# Fitting a nanobody to a BrnT family toxin

Let's begin with a lysine. It projects from a helix of our target, a bacterial BrnT family toxin, and in the starting complex it meets two aromatic side chains of a nanobody. With its greasy stem and charged tip, it sums up a site that mixes nonpolar surface with charge.

The target: MPDVNHILNEILFEWDSRKATTNLRKHGVRLELACEVFFDPFLYVVDEHEYVADELREKVIGLTRDWQLIFVVYVMREDRIRLVSAREATAAERMLYENQ

The starting nanobody: QVQLVESGGGMVQPGGSLRLSCAASGFELSDYWNSWVRRAPGKGPEWVSTIESSSGKTNYADSVKGRFTISRDNAKNTLYLQMNSLKPEDTALYYCAAINFDRADDHWGQGTQVTVSS

A model of the two together, with the target as the first chain:
Amino acid sequence: MPDVNHILNEILFEWDSRKATTNLRKHGVRLELACEVFFDPFLYVVDEHEYVADELREKVIGLTRDWQLIFVVYVMREDRIRLVSAREATAAERMLYENQ
Amino acid sequence: QVQLVESGGGMVQPGGSLRLSCAASGFELSDYWNSWVRRAPGKGPEWVSTIESSSGKTNYADSVKGRFTISRDNAKNTLYLQMNSLKPEDTALYYCAAINFDRADDHWGQGTQVTVSS
Repeated sequence: MPDVNHILNEILFEWDSRKATTNLRKHGVRLELACEVFFDPFLYVVDEHEYVADELREKVIGLTRDWQLIFVVYVMREDRIRLVSAREATAAERMLYENQ
Repeated sequence: QVQLVESGGGMVQPGGSLRLSCAASGFELSDYWNSWVRRAPGKGPEWVSTIESSSGKTNYADSVKGRFTISRDNAKNTLYLQMNSLKPEDTALYYCAAINFDRADDHWGQGTQVTVSS
């Protein structure tokens, strides 16, 4: 269950801190950094959608302030964005982002 | 029904041993990256150990190397953490996790308490 709340540019983000710990270990990406992606004006929405436990997992690719290209999985909540995972985009995913 | 259930926690004196188990149902652990994560009182979560899905490669936090062993029994669909030479600083709630980073498909148990005290 989410136990972290993080506000960036007046948008509320949330996540499970245990997930953030394993995500950092596996991918080297902090979820605080991943929040920046949502403010990329060229944010790329990945068409592949997946339901997990009756929640729609949505996927985006976007740039952070420091120009890192990040693939983010999230769930839209009524008043917030729940981050599920984040990692650096692959070369193939960068091509999708750059050729949009 | 998808579920992870931890067991084997308890109270033990310093230098003692415990074996934690994490039984999975509704999915196969071997399809996932498996991990133990612990949370000590008043602290944030700390990664303890992983076993990778396909390779079976294991990794450990420095604080537990040489004392803890992660293993998986695929026939029983159960993850284990053998904890030896326990120290008071190992006191924590221990969670097991099964994670598919490609699909963001994560399963977590409710945790099992380990208390190391005189």

Every structure and binding outcome here is a computed estimate, and none has been measured. Numbering is sequential along each chain and follows no antibody scheme.

Our lysine is target Lys26. The nanobody rests framework and loop residues against that helix, while its CDR3 also reaches the toxin's strands. We compare each design with the incumbent, the best one so far. Replacements are always in the binder.

## Around the helix and onto the strands

We start with p.Glu52Trp/p.Arg103Lys, whose predicted interaction is far weaker than the starting nanobody's. Binder Glu52, in CDR2, only grazes target Lys26, while binder Arg103, in CDR3, forms a salt bridge with target Glu50. Lysine preserves the charge but changes its reach, and tryptophan adds bulk. With no reliable pose, we cannot say which matters.

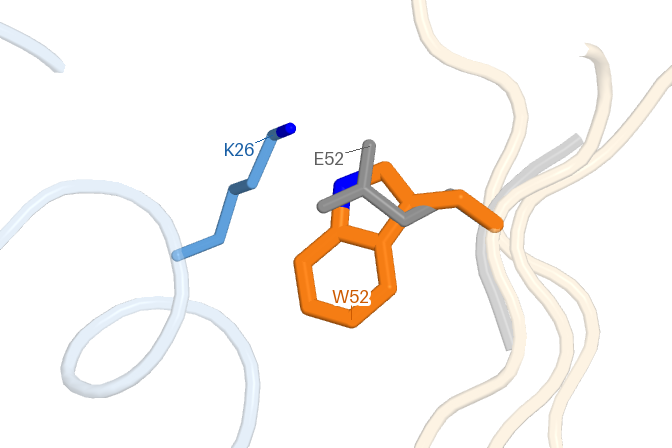
The p.Glu52Trp replacement is overlaid on the earlier pose near target Lys26, with the old side chain gray, the new one orange and the target blue. Throughout, dashed lines are the polar contacts of just the one model drawn; the description keeps to bonds found in a majority of the models.

When p.Ile99Ser/p.Ala104Asn is introduced, the modelled complex is much weaker. In the incumbent's CDR3, Ile99 rests on target Thr22, and binder Ala104 on target Val73 and Val84. The variant cannot be placed confidently, but polar side chains plausibly suit these packing sites poorly.

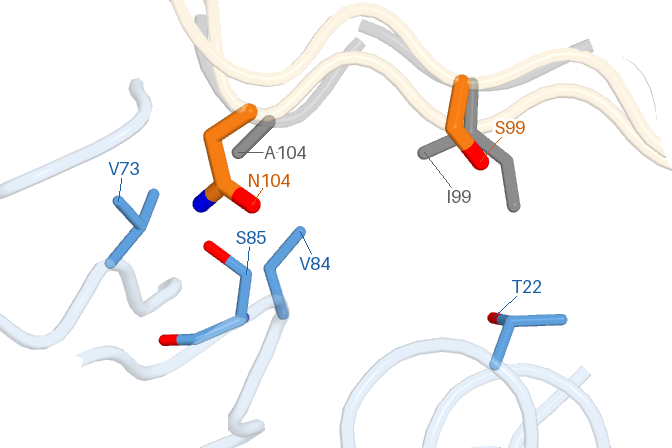
Here p.Ile99Ser/p.Ala104Asn is overlaid on the earlier pose with target Thr22, Val73 and Val84.

As for p.Trp33Glu/p.Lys57Asn, the nanobody is predicted to bind far better. Binder Trp33, in CDR1, lies against target Thr22, Arg25 and Lys26; glutamate trades that packing for a salt bridge to the lysine. Binder position 57, in CDR2, makes no lasting contact before or after. Elsewhere, binder Ala104 gains a backbone hydrogen bond to target Arg57, and binder Asp105 settles against target Val52. An acid facing a basic helix is the likely explanation, although neither replacement is tested alone. Both carry forward in the new incumbent.

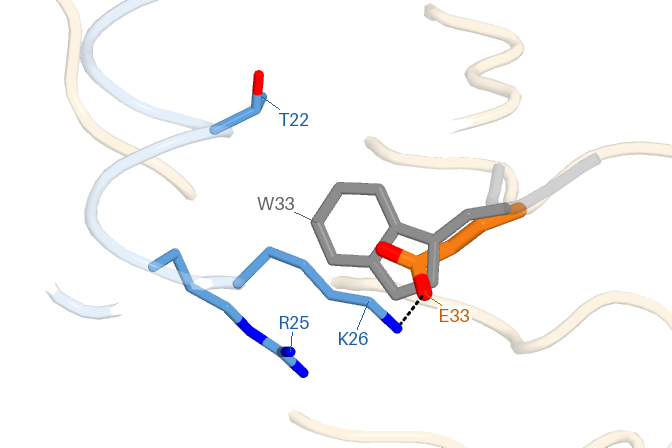
The p.Trp33Glu replacement appears with target Thr22, Arg25 and Lys26.

For p.Thr50Glu/p.Asp106Gln, predicted affinity declines steeply from the incumbent. Binder Thr50, in CDR2, brushes target Arg25, and binder Asp106, in CDR3, pairs with target Lys19. No dependable pose emerges. Neutral glutamine cannot keep that salt bridge, which may contribute.

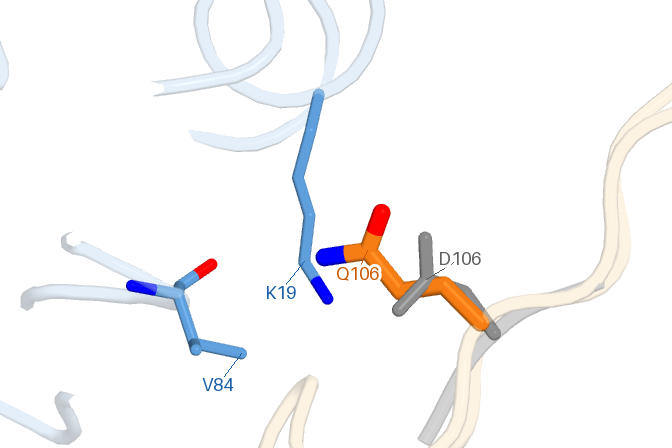
We see p.Asp106Gln overlaid on the earlier pose near target Lys19 and Val84.

The computed interaction of p.Thr50Ser/p.Ile99Trp loses much of the incumbent's strength. Serine trims a residue that scarcely reaches target Arg25, while tryptophan greatly enlarges the one against target Thr22. Crowding at the helix is possible, but the new arrangement is uncertain.

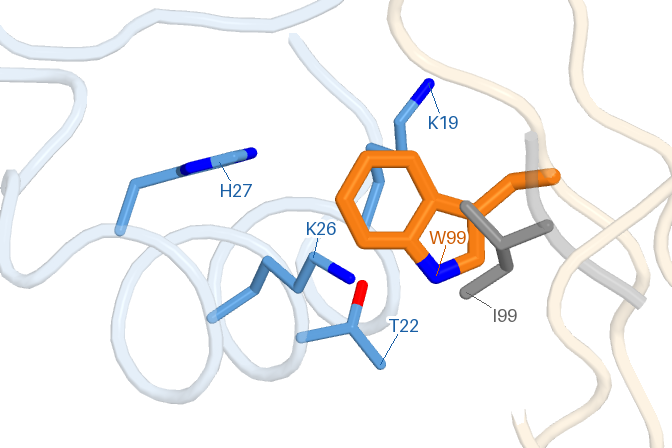
The p.Ile99Trp replacement appears with target Lys19, Thr22, Lys26 and His27.

## Along CDR3

With p.Ile99Leu/p.Arg103Pro, the predicted complex is far weaker, and its geometry is unresolved. Leucine changes the branching beside target Thr22. Proline removes the charge that pairs with target Glu50 and restricts the backbone. Either could unsettle the loop.

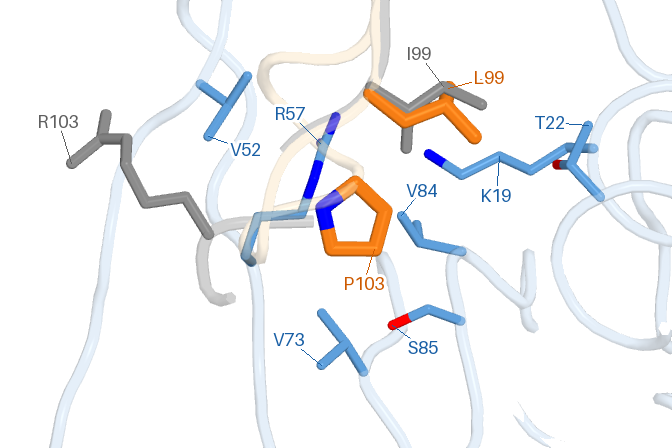
Here p.Ile99Leu/p.Arg103Pro is overlaid on the earlier pose with target Thr22, Val52 and Arg57.

As for p.Ile99Ser/p.Asp106Tyr, we expect much worse binding. Serine offers target Thr22 less surface than isoleucine, and tyrosine offers target Lys19 no negative charge. The model finds no convincing placement, perhaps because two holds on the helix suffer together.

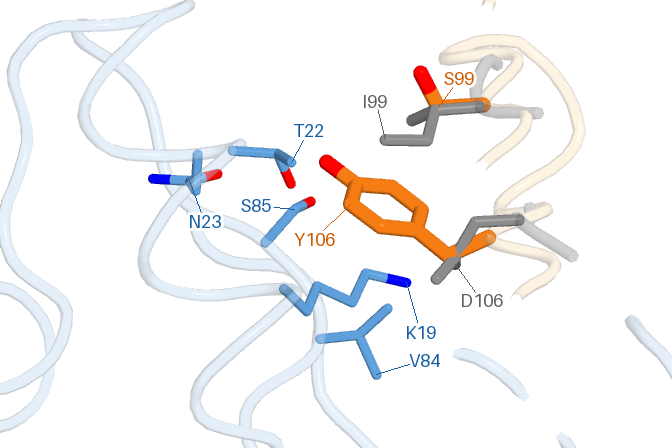
We see p.Ile99Ser/p.Asp106Tyr overlaid on the earlier pose near target Lys19 and Thr22.

Computed affinity for p.Ala104Thr/p.Asp105Trp falls far below the incumbent's. Binder Ala104 fits against target Val73 and Val84, its backbone bonded to target Arg57, while binder Asp105 touches target Val52. Both replacements add volume, so I suspect crowding, though we have no trustworthy pose to check.

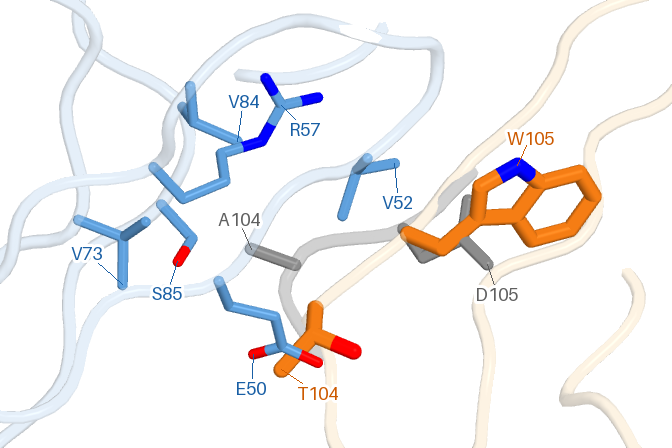
Here p.Ala104Thr/p.Asp105Trp is overlaid on the earlier pose with target Val52, Arg57, Val73 and Val84.

The p.Ala104Gln/p.Asp105Val design also loses a great deal of predicted strength. Valine might seem a natural partner for target Val52, but glutamine puts a long polar chain where alanine meets target Val73 and Val84. The new contacts are unknown, and we cannot separate the two effects.

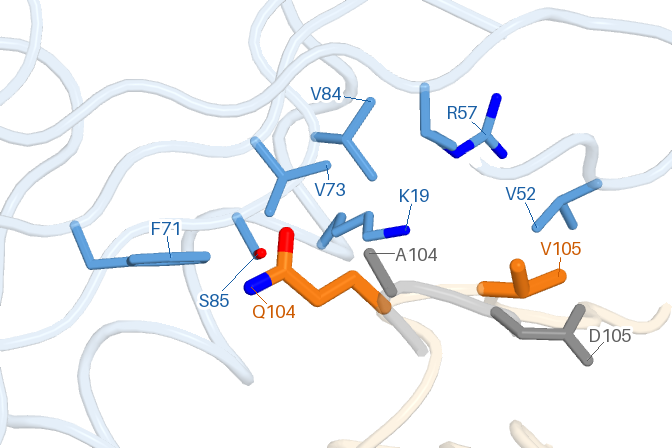
We see p.Ala104Gln/p.Asp105Val overlaid on the earlier pose near target Val52, Val73 and Val84.

When we introduce p.Phe101Tyr/p.Asp105Arg, the modelled complex is much weaker and has no clear arrangement. Binder Phe101 nestles among target Thr22, Lys26 and His27, where an added hydroxyl may fit badly. Arginine, meanwhile, lengthens the side chain beside target Val52 and reverses its charge.

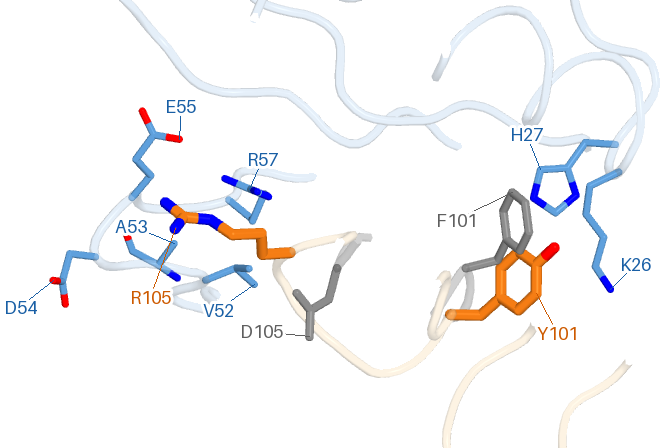
Here p.Phe101Tyr/p.Asp105Arg is overlaid on the earlier pose with target Lys26, His27, Val52 and Arg57.

With p.Glu33Gln/p.Arg103Asp, the nanobody ends up binding far worse in the prediction. Glutamine neutralizes the CDR1 partner of target Lys26, and aspartate gives target Glu50 a like charge in place of an opposite one. Losing both salt bridges is a reasonable inference, though the pose is undetermined.

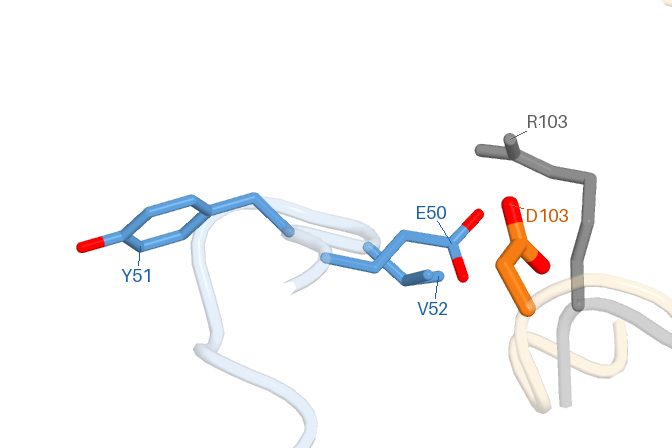
We see p.Arg103Asp overlaid on the earlier pose near target Glu50, Tyr51 and Val52.

For p.Phe101Asn/p.Asp105Glu, expected affinity drops sharply from the incumbent. Asparagine removes the ring lying against the toxin's helix, while glutamate extends the acid beside target Val52. The lost ring seems the larger disturbance, but no reliable structure confirms it.

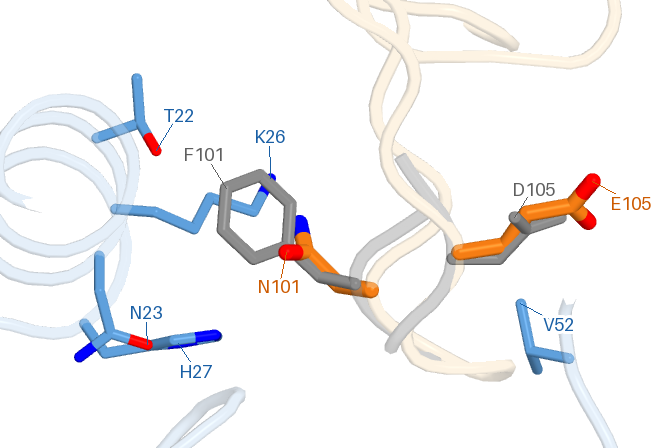
Here p.Phe101Asn/p.Asp105Glu is overlaid on the earlier pose with target Thr22, Lys26, His27 and Val52.

The predicted interaction of p.Glu28Thr/p.Ala104Gly gains strength over the incumbent. Binder position 28, in CDR1, has no persistent contact in either form. Glycine gives up alanine's packing against target Val73 and Val84 but keeps the backbone hydrogen bond to target Arg57. Binder Phe101 now also touches target Asn23, and new backbone hydrogen bonds join binder Phe101 to target Ser85 and binder Asp102 to target Lys59. Glycine's small size and flexibility may let the loop seat better, although its effect is not isolated. This design becomes the incumbent, with both replacements kept.

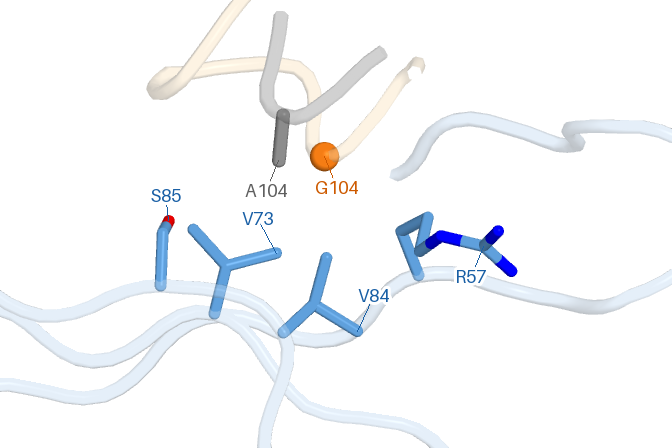
The p.Ala104Gly replacement appears with target Arg57, Val73, Val84 and Ser85.

When p.Asp102Ile/p.Gly104Trp is introduced, the computed complex is far weaker. Besides its backbone bond, binder Asp102 has a salt bridge to target Arg87, which isoleucine cannot make. Tryptophan may also obstruct the backbone's approach to target Arg57. Where the variant sits remains unclear.

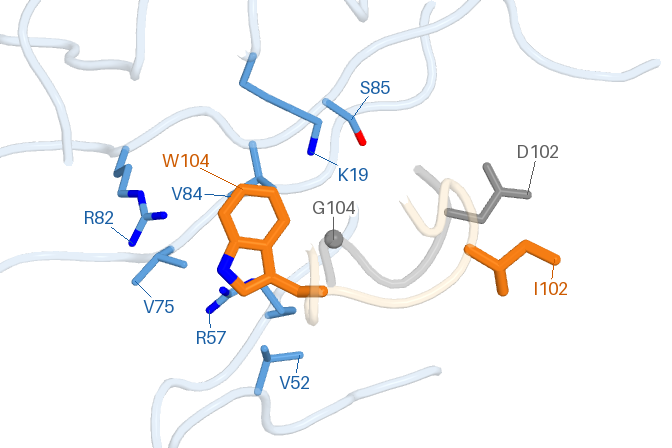
Here p.Asp102Ile/p.Gly104Trp is overlaid on the earlier pose with target Arg57, Val84 and Ser85.

## CDR2 and the acidic residues of CDR3

As for p.Glu52Ala/p.Asp102Leu, predicted binding is much worse, with no credible pose. Binder Glu52 has no stable contact in the incumbent, so suspicion falls on leucine, which resembles aspartate in shape but cannot pair with target Arg87.

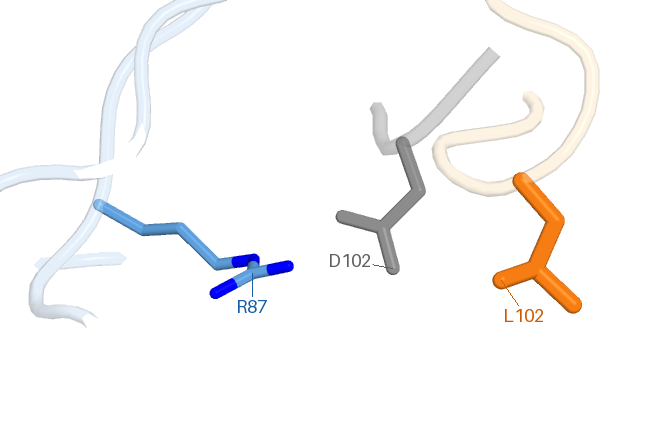
We see p.Asp102Leu overlaid on the earlier pose near target Arg87.

Modelled affinity for p.Asp102Leu/p.Asp105Leu shows a large decline from the incumbent. The acids that meet target Arg87 and Val52 both become hydrocarbons. We cannot read the new contacts, but shedding negative charge plausibly hurts at such a basic site.

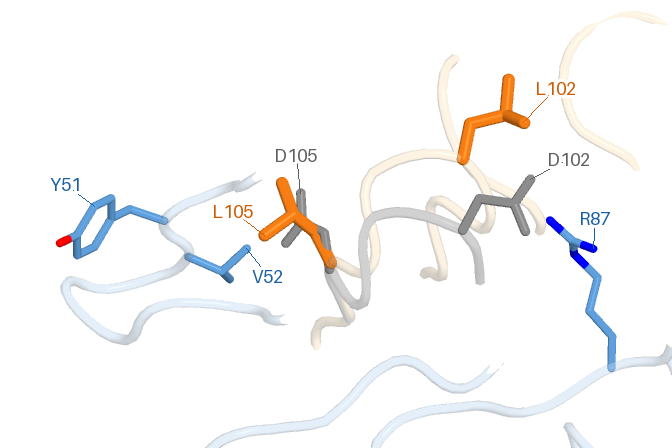
Here p.Asp102Leu/p.Asp105Leu is overlaid on the earlier pose with target Tyr51, Val52 and Arg87.

The interaction of p.Thr50His/p.Asp106Gln is predicted to be far weaker than the incumbent's. Binder Thr50 now rests against target Arg25, where histidine adds bulk, and glutamine again removes the charged partner of target Lys19. The placement is unreliable, but both designs containing binder Gln106 fare badly, which suggests the charge matters.

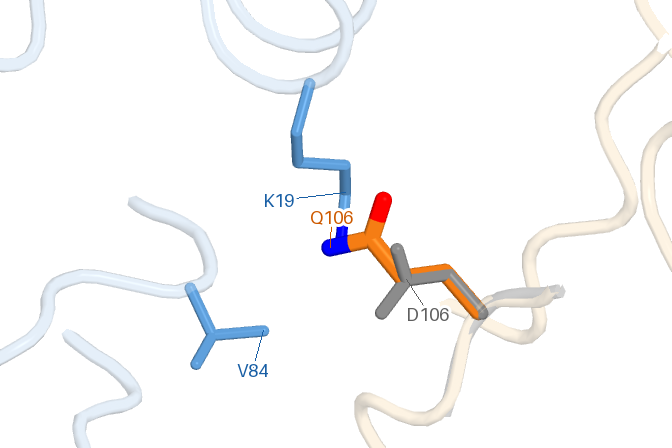
We see p.Asp106Gln overlaid on the earlier pose beside target Lys19 and Val84.

With p.Thr50Trp/p.Asp102Gln, the modelled complex is weaker. Tryptophan, like threonine, leans on target Arg25. Binder Gln102 keeps the backbone bond to target Lys59 and adds packing against target Phe71, but the salt bridge to target Arg87 becomes a hydrogen bond. That neutral substitute may be worth less, though tryptophan could share the cost. The incumbent stays.

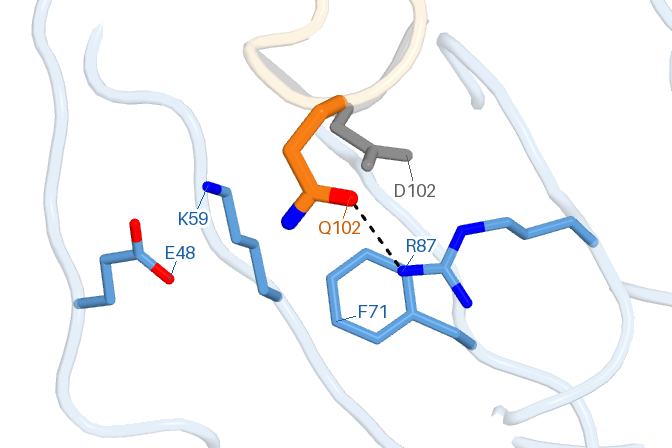
The p.Asp102Gln replacement appears with target Lys59, Phe71 and Arg87.

## The whole interface

The best design overall carries p.Glu28Thr/p.Trp33Glu/p.Lys57Asn/p.Ala104Gly. Its interface is modelled with confidence, and it is predicted to bind far better than the start.

Its sequence: QVQLVESGGGMVQPGGSLRLSCAASGFTLSDYENSWVRRAPGKGPEWVSTIESSSGNTNYADSVKGRFTISRDNAKNTLYLQMNSLKPEDTALYYCAAINFDRGDDHWGQGTQVTVSS

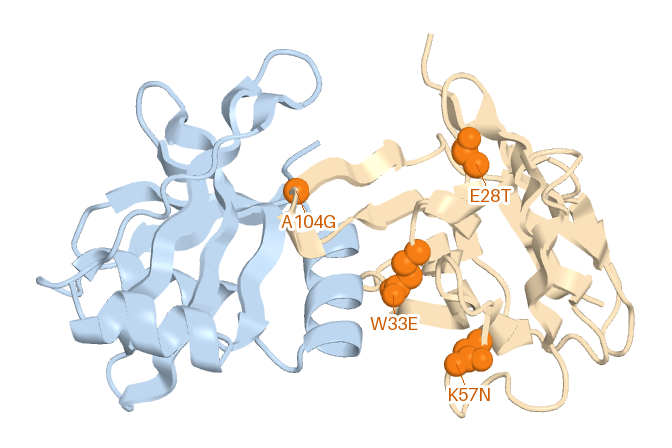
The whole final complex shows the target in pale blue and the binder in pale orange, with side chains that differ from the start as orange spheres.

So what does this target want? Along its helix, the predictions favor acids at binder positions 33 and 106, paired with target Lys26 and Lys19, and hydrophobic packing from binder Ile99 and Phe101. The binder's framework, never varied here, adds packing through Val37, Pro45, Trp47, Tyr95 and Trp108, plus a salt bridge from its Arg39 to target Asp3.

At the strands, the predictions favor binder Asp102 opposite target Arg87, binder Arg103 opposite target Glu50, and binder Asp105 against target Val52. They also favor glycine at binder position 104, in a loop whose backbone makes hydrogen bonds to the toxin.

They argue against neutralizing those charges, enlarging binder position 104, or reshaping binder Ile99 and Phe101. Because the replacements come in pairs, each individual preference remains an inference.